# Antibody mutations against a DUF302 protein

The target is a DUF302 domain-containing protein from Alphaproteobacteria. The site is largely helical, with adjoining loops, and mixes charged side chains with nonpolar patches.

Target sequence: MTEATTIESAYSFTDTLQRLRSALESKGLTIFAVIDQREAARSVGLDMPPTTLLVYGNPKGGTPLMLAAPDFGLELPLKVLVREDPARKTLVVYLSAKTLEGKHGLPAGLAEKLAGAEPLIAAAVSAGKSN

Starting antibody variable domains: VH: EVQLVESGGGLIQPGGSLRLSCVVSGFIVGKNMVSWIRQAPGKGLEWVSVIAGPRYIEYADSVKGRFTISRDSSQNTLYLQMNSLRAEDTAVYYCARDYLNVLAWGQGTLVTVSS VL: DIQMTQSPSPLSASVGDRVTITCQASQDILNNLNWYQQKPGKAPKLLIHDADKLEAGVPSRFSGSGSGTDFTFTISSLQPEDIATYYCQQNDVTRTTFGGGTKVEIK

Modelled complex:
């Protein structure tokens, strides 16, 4: 069964989004889309807790994988979800690259090419003591 | 156990052609990312070519148009067809499996391009 | 392609010395860098993967560090069997590239 990785952010919802966008972009990753689900819910008269999906990637990394396995495009670009829980804690949720292994005929071990951003996400939302 | 065994190297004149073979065991060549990497005598490592899946093939600029990577899944073998060989193509040629972001290497086969 | 600049190019050191080799990438490669050891007549052997992770069976005197563009490989106490050429390799993209190599010799 596929399990999501969940990290509690040391920061508010808004600051978490800003830190994630900055961290990903500073390392040359592209933010393809920012999907504000609360805003979408409100547009049809509904509401929900703050929930935003960041869609990100690097065409230089992703294109070889899609050429190696054409239907793997269903899994790309990568995604990270930022949401508030009922206690107003901000959670960062994503499916690890390991969950993509072998999907759609992807050659063995190749999903690991997508794993490099995961430590970056974790670092961006942790209370850092680094200089 | 993953093994890669290169063969087909030898002495060839400039302008000649040679086909290298790499027989693999412990994995299926058609289901993996596999590469050719070369090392000229006394020099560093230079990536040459990679193949993965039905449509992903890349070549280093120095060999593009002259070399062709291919594979035969029934024989579990990777190939490098080298045409229009030049003196600067003289090297030990390694095949390698790129798996979980690391390379597993064969022992290499020497190609010498000389008059 | 991503250029990998490795230094020093040759290196002479005494047994027991701390040896440090550096590798700089032309762009941010996160932690996607490996270190290989190559002895004459042999294929390269993986020592360190993902910048700082020691491969099973590799002696603990070898270590790696760094991320982004600047990476360091260290031999804490050089042994005679460590005479070899060392290469960094970026695996951030499938068009992988290598540093120029550092030949380590005993002086």
């Amino acid at each position: 069964m596929t399990e999501a990785t969940t990290i509690e952010s040391a920061y508010s919802f808004t600051d978490t989004l800003q830190r994630l966008r900055s961290a990903l972009e500073s390392k040359g990753l592209t933010i393809f889309a920012v999907i504000d689900q609360r805003e979408a819910a409100r547009s049809v008269g509904l509401d929900m807790p703050p929930t935003t999906l960041l869609v990100y990637g690097n065409p230089k990394g992703g294109t070889p994988l899609m050429l190696a396995a054409p239907d793997f495009g269903l899994e790309l670009p990568l995604k990270v979800l930022v949401r508030e829980d009922p206690a107003r804690k901000t959670l960062v949720v994503y499916l690890s690259a390991k969950t993509l292994e072998g999907k759609h005929g992807l050659p063995a071990g190749l999903a690991e090419k997508l794993a490099g951003a995961e430590p970056l996400i974790a670092a961006a939302v942790s209370a850092g003591k680094s200089n | 156990e993953v093994q890669l065994v290169e063969s087909g190297g030898g002495l060839i004149q400039p302008g000649g052609s040679l086909r290298l073979s790499c027989v693999v065991s412990g994995f299926i060549v058609g289901k993996n990312m596999v590469s050719w990497i070369r090392q000229a005598p006394g020099k560093g490592l230079e990536w040459v070519s990679v193949i993965a899946g039905p449509r992903y093939i890349e070549y280093a600029d120095s060999v593009k148009g002259r070399f062709t990577i291919s594979r035969d899944s029934s024989q579990n073998t990777l190939y490098l067809q080298m045409n229009s060989l030049r003196a600067e193509d003289t090297a030990v040629y390694y095949c390698a499996r790129d798996y979980l972001n690391v390379l597993a290497w064969g022992q290499g086969t020497l190609v010498t391009v000389s008059s | 392609d991503i250029q990998m600049t490795q230094s020093p190019s040759p290196l002479s050191a005494s047994v027991g010395d701390r040896v440090t080799i550096t590798c700089q990438a032309s762009q941010d490669i996160l932690n996607n860098l490996n270190w290989y050891q190559q002895k004459p007549g042999k294929a390269p052997k993986l020592l360190i993967h993902d910048a700082d992770k020691l491969e099973a069976g590799v002696p603990s005197r070898f270590s790696g560090s760094g991320s982004g563009t600047d990476f360091t490989f260290t031999i804490s106490s050089l042994q005679p069997e460590d005479i070899a050429t060392y290469y960094c390799q970026q695996n951030d993209v499938t068009r992988t590239t290598f540093g120029g190599g550092t030949k380590v010799e005993i002086k």

Residues are numbered sequentially along each chain. All structures here are modeled, so every effect on binding is a prediction, not a measurement. Each variant is built on and compared with the baseline, the best design so far.

## Heavy-chain N101D + light-chain D28W + L30D + N32L

What happens when charges are rearranged? Heavy-chain N101 hydrogen-bonds to the backbone of target E112. Light-chain D28 forms a salt bridge with target K27, L30 touches target K27 and G116, and N32 has no steady partner.

The combination is predicted to weaken binding and is dropped. D101 gains a salt bridge to target K113 but loses the hydrogen bond and sits near the like-charged E112. W28 touches K27 without pairing charges, D30 keeps only G116, and L32 grazes G116. Repulsion and lost contacts may outweigh the gain.

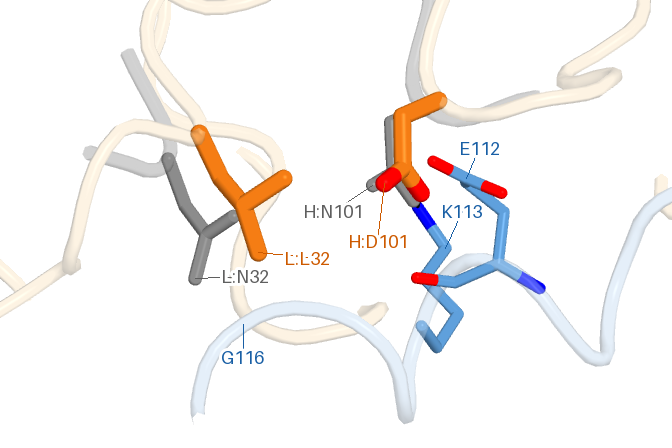
Heavy-chain N101D and light-chain N32L near target E112, K113 and G116, with old side chains gray, new ones orange and target residues blue. The close-ups each come from a single predicted structure, whose polar contacts are dashed; the description keeps to bonds found in a majority of the models.

## Heavy-chain N32D

Does a charge matter at the edge of contact? Heavy-chain N32, in CDR-H1, only brushes target P107 and A108.

The mutation is predicted to be strongly deleterious, leaving no reliable model of the complex. Aspartate is about the size of asparagine, so the likelier problem is negative charge beside an uncharged stretch of loop.

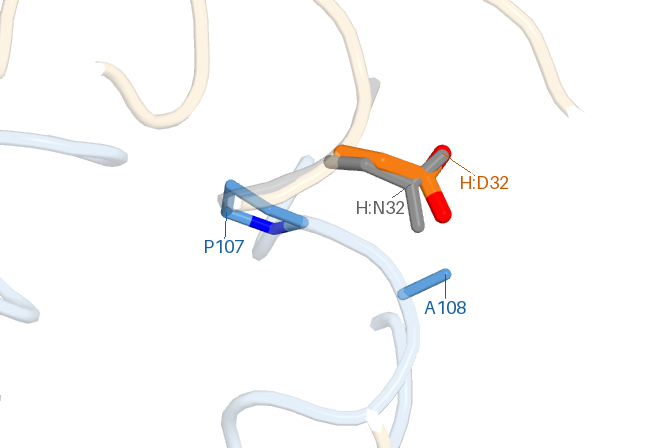
Heavy-chain N32D beside target P107 and A108.

## Heavy-chain A52F + Y56L + R97Q + D98E

What follows from altering CDR-H2 and CDR-H3 together? Heavy-chain A52 grazes target A68 and P107, and R97 grazes A108. Y56 rests against target P64, L67 and A68, while D98 pairs with K113.

This variant falls far behind in the prediction, and its placement is uncertain. Losing the tyrosine ring or crowding position 52 could be responsible, but no mutation is isolated.

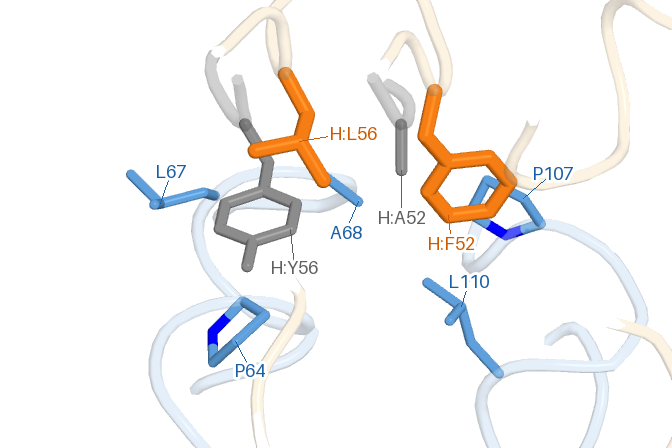
Heavy-chain Y56L and A52F with target P64, L67, A68, P107 and L110.

## Heavy-chain R55Y + light-chain D28Q

How does replacing two charged residues play out? Heavy-chain R55 lightly touches target L67 and P70, and light-chain D28 pairs with target K27.

The pair is predicted to be neutral and is not kept. Y55 lies against L67 and P70, with a backbone hydrogen bond to L67. Q28 still touches K27 without the salt bridge, and heavy-chain N101 loses its bond to target E112. Gains and losses may cancel.

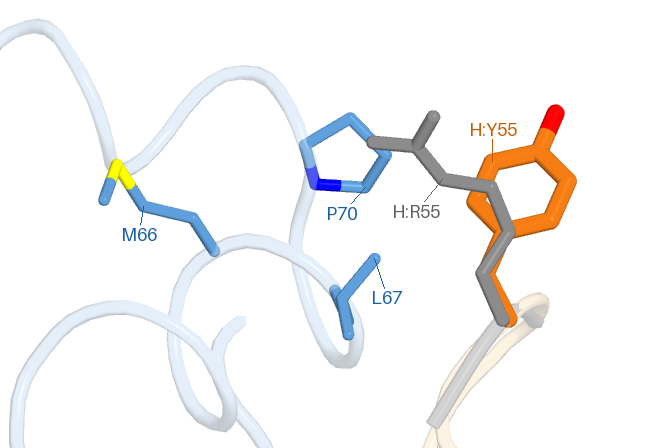
Heavy-chain R55Y near target M66, L67 and P70.

## Heavy-chain N32Y

How does a ring fare in place of heavy-chain N32, which skims target P107 and A108?

Predicted binding is about unchanged, so the baseline stays. Y32 settles against A108, while heavy-chain L100 loses its backbone hydrogen bond to target G109. Tolerance of this larger, neutral residue supports the idea that aspartate's problem is charge.

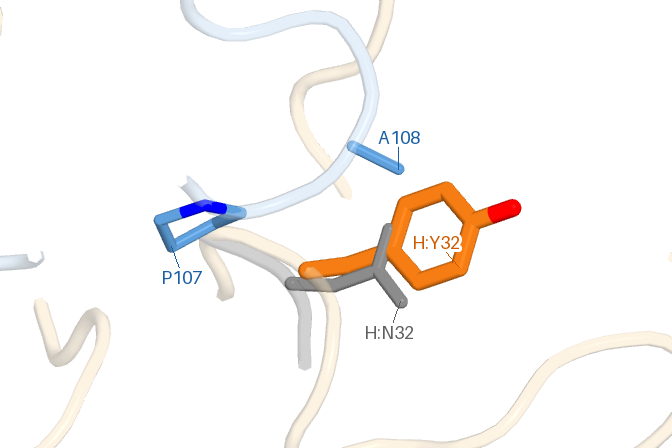
Heavy-chain N32Y beside target P107 and A108.

## Heavy-chain L100F

What does an aromatic residue do in CDR-H3? Heavy-chain L100 lies against target G109, and their backbones share a hydrogen bond.

Phenylalanine is predicted to weaken binding sharply, and no dependable binding arrangement emerges. A broad, rigid ring may not fit where the backbones approach so closely.

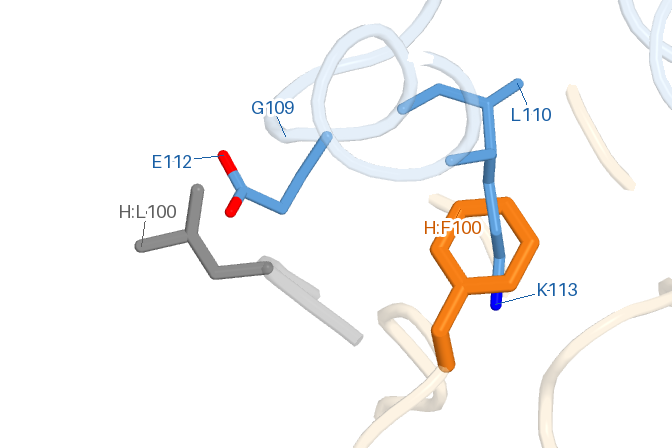
Heavy-chain L100F, overlaid on the baseline's pose, with target G109, L110, E112 and K113.

## Heavy-chain Y99E + light-chain L30I

What if a ring becomes an acid and a leucine becomes its isomer? Heavy-chain Y99 covers target A108 and G109, while light-chain L30 meets target K27 and G116.

The prediction puts this variant far behind, without a trustworthy complex. Y99E is the more drastic change, swapping a broad contact surface for a charge, though L30I cannot be cleared.

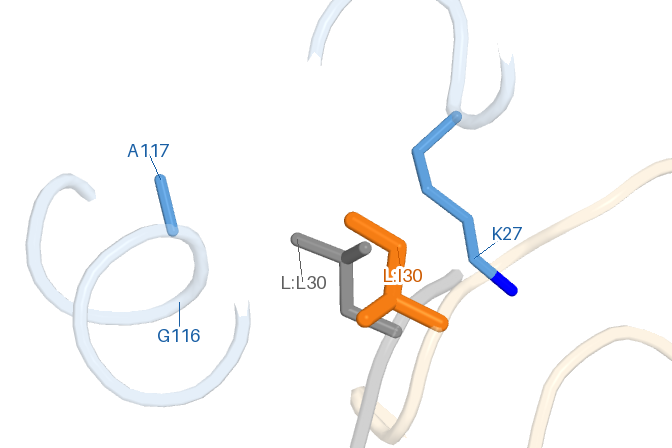
Light-chain L30I, overlaid on the baseline's pose, near target K27, G116 and A117.

## Heavy-chain R55K + light-chain L30T

What comes of smaller side chains? Heavy-chain R55 brushes target L67 and P70, and light-chain L30 contacts target K27 and G116.

These mutations are predicted to be neutral together and are set aside. K55 touches L67 and bonds to its backbone, T30 adds target L120 to its contacts, and heavy-chain N101 loses its bond to target E112. That L67 bond also appears in variants retaining R55, so it needs no special side chain from this mutation.

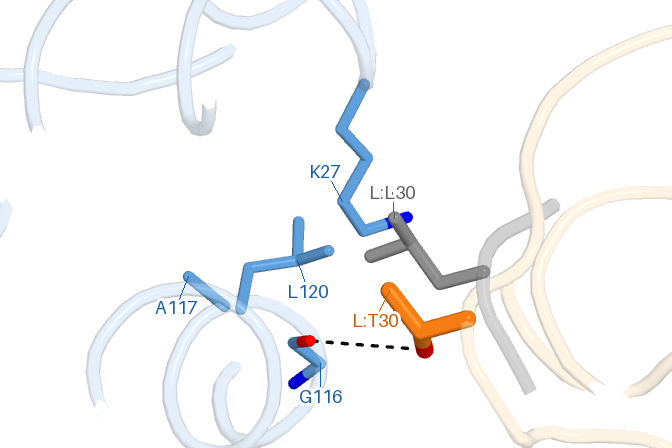
Light-chain L30T with target K27, G116, A117 and L120.

## Light-chain Q27Y

How does added bulk affect the rim? Light-chain Q27, in CDR-L1, makes only glancing contact with target K60.

The variant comes out level in the prediction and is not adopted. Y27 merely skims target N58 and K60, probably too peripheral to matter.

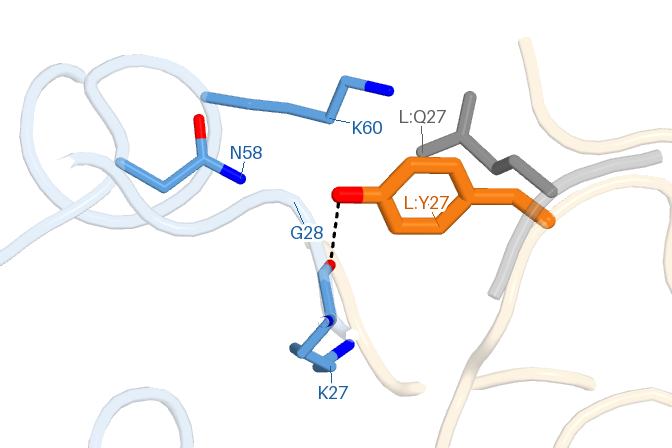
Light-chain Q27Y near target K27, G28, N58 and K60.

## Heavy-chain R55P + light-chain L30Q + N32E + T94S

What happens with changes spread over three loops? Heavy-chain R55 grazes target L67 and P70. Light-chain L30 touches target K27 and G116, N32 has no stable contact, and T94 rests on target P64.

The set is predicted to be highly deleterious, and the antibody cannot be placed with confidence. Proline may distort CDR-H2, and glutamine and serine offer less nonpolar surface, but these effects cannot be separated.

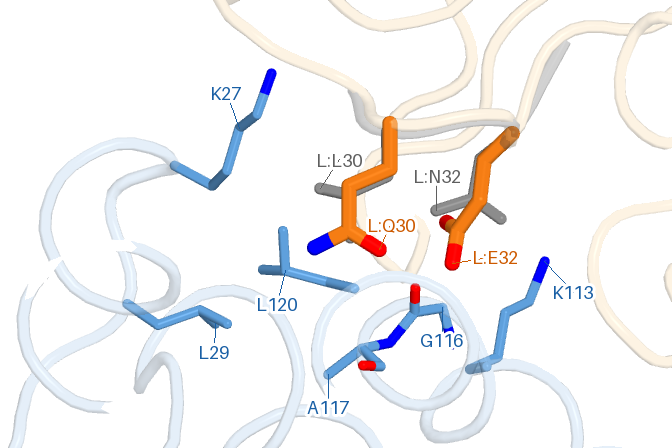
Light-chain L30Q and N32E, overlaid on the baseline's pose, with target K27, L29, K113, G116, A117 and L120.

## Light-chain V93E

What does an acid do in CDR-L3? Light-chain V93 leans against target K60.

Glutamate is predicted to strengthen binding, and this variant becomes the baseline. E93 forms a salt bridge with K60, and heavy-chain R55 gains the backbone bond to target L67. The likely benefit is a partner for the lysine's charge, which valine cannot supply.

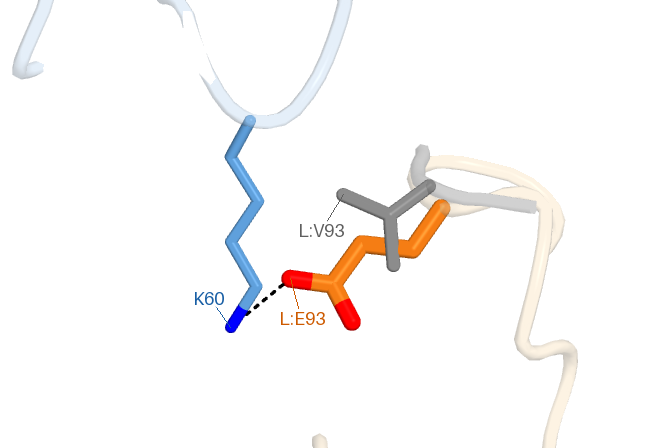
Light-chain V93E facing target K60.

## Heavy-chain Y56Q + light-chain L30P

How do glutamine and proline serve at nonpolar contacts? Heavy-chain Y56 spans target P64, L67 and A68. In this baseline, light-chain L30 touches target K27, G116 and L120.

Binding is predicted to weaken greatly, with no credible docked structure. Both variants that replace Y56 fare badly, suggesting its ring matters, although proline could also disturb CDR-L1.

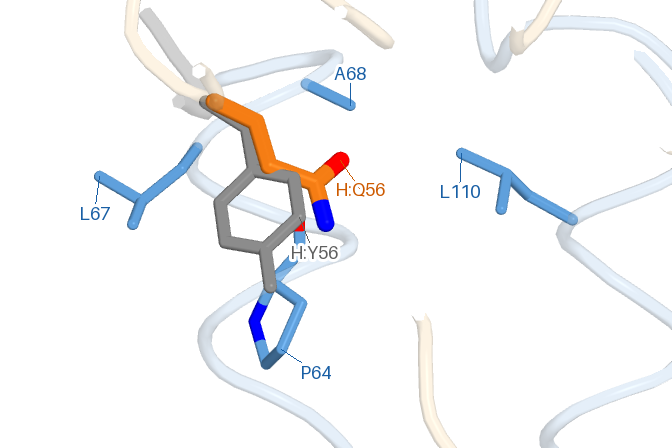
Heavy-chain Y56Q with target P64, L67, A68 and L110.

## Heavy-chain D98E + L100K

What do longer, charged side chains do in CDR-H3? Heavy-chain D98 pairs with target K113, while L100 touches target G109 and bonds to its backbone.

The pair comes out ahead in the prediction and joins V93E in the baseline. E98 preserves the salt bridge, and K100 trades the G109 contacts for target E112. Light-chain N91 gains a backbone hydrogen bond with target K113, while heavy-chain N101 loses its bond to E112. A flexible, positive lysine may suit this acidic neighbor better than phenylalanine does, although no salt bridge appears there and neither mutation is tested alone.

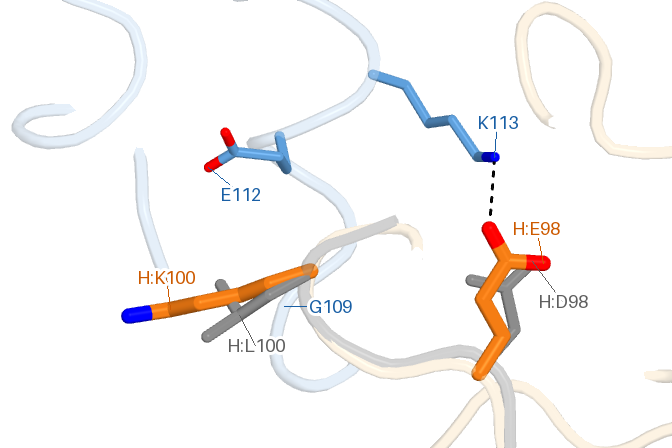
Heavy-chain L100K and D98E with target G109, E112 and K113.

## Heavy-chain V29I + P54E + light-chain L30F + N91S

What results from changes across both chains? Heavy-chain V29 has no steady contact, and P54 touches target A68 and P70. Light-chain L30 meets target K27, G116 and L120, and N91 has a backbone hydrogen bond with K113.

The combination is predicted to be beneficial and is kept. F30 spreads over target K27, L29, G116 and A117, leaving L120. E54 retains P70 and forms a backbone-to-backbone bond with A68, while heavy-chain R55 loses its packing against target L67. S91 keeps the K113 bond, and I29 still has no steady partner. The ring's coverage and the new bond plausibly help, but credit cannot be divided.

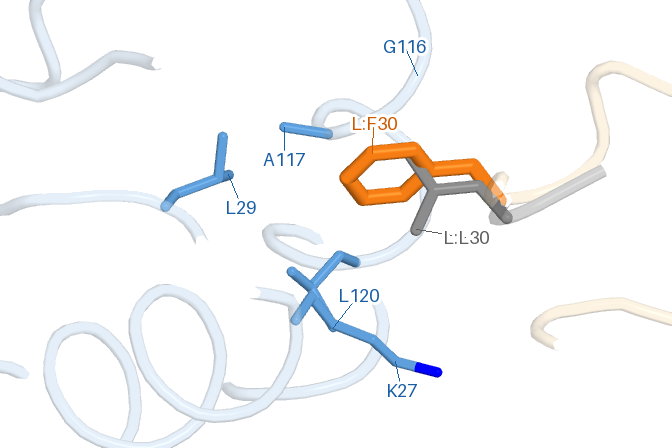
Light-chain L30F with target K27, L29, G116, A117 and L120.

## What this target wants from a binder

The best design carries heavy-chain V29I + P54E + D98E + L100K and light-chain L30F + N91S + V93E. It comes out far ahead of the start in the prediction, with a confidently modeled interface.

Final sequences: VH: EVQLVESGGGLIQPGGSLRLSCVVSGFIIGKNMVSWIRQAPGKGLEWVSVIAGERYIEYADSVKGRFTISRDSSQNTLYLQMNSLRAEDTAVYYCAREYKNVLAWGQGTLVTVSS VL: DIQMTQSPSPLSASVGDRVTITCQASQDIFNNLNWYQQKPGKAPKLLIHDADKLEAGVPSRFSGSGSGTDFTFTISSLQPEDIATYYCQQSDETRTTFGGGTKVEIK

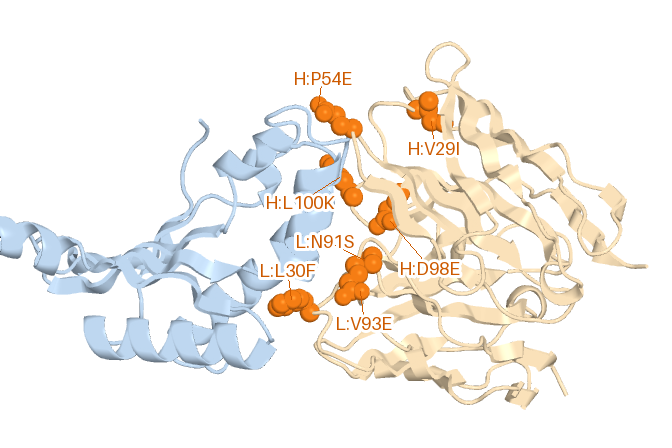
The whole final complex, with the target pale blue, the antibody pale orange and side chains that differ from the start as orange spheres.

The predictions favor acids facing the target's lysines: light-chain E93 at K60, heavy-chain E98 at K113 and light-chain D28 at K27. Only E93's benefit is isolated, and D28 is replaced without net loss in one combination.

They also favor aromatic rings over small or nonpolar target residues: heavy-chain Y56 on P64, L67 and A68, heavy-chain Y99 on A108 and G109, and light-chain F30 on L29, G116 and A117. Heavy-chain M33 and light-chain T94 add packing against target L110 and P64. Heavy-chain K31, E54 and R55 supply backbone bonds to target A108, A68 and L67, and flexible heavy-chain K100 lies beside target E112.

The clearest things to avoid are aspartate at heavy-chain 32 and phenylalanine at heavy-chain 100. With less certainty, the predictions also argue against replacing heavy-chain Y56 or Y99, putting proline at heavy-chain 55 or light-chain 30, and adding negative charge beside target E112.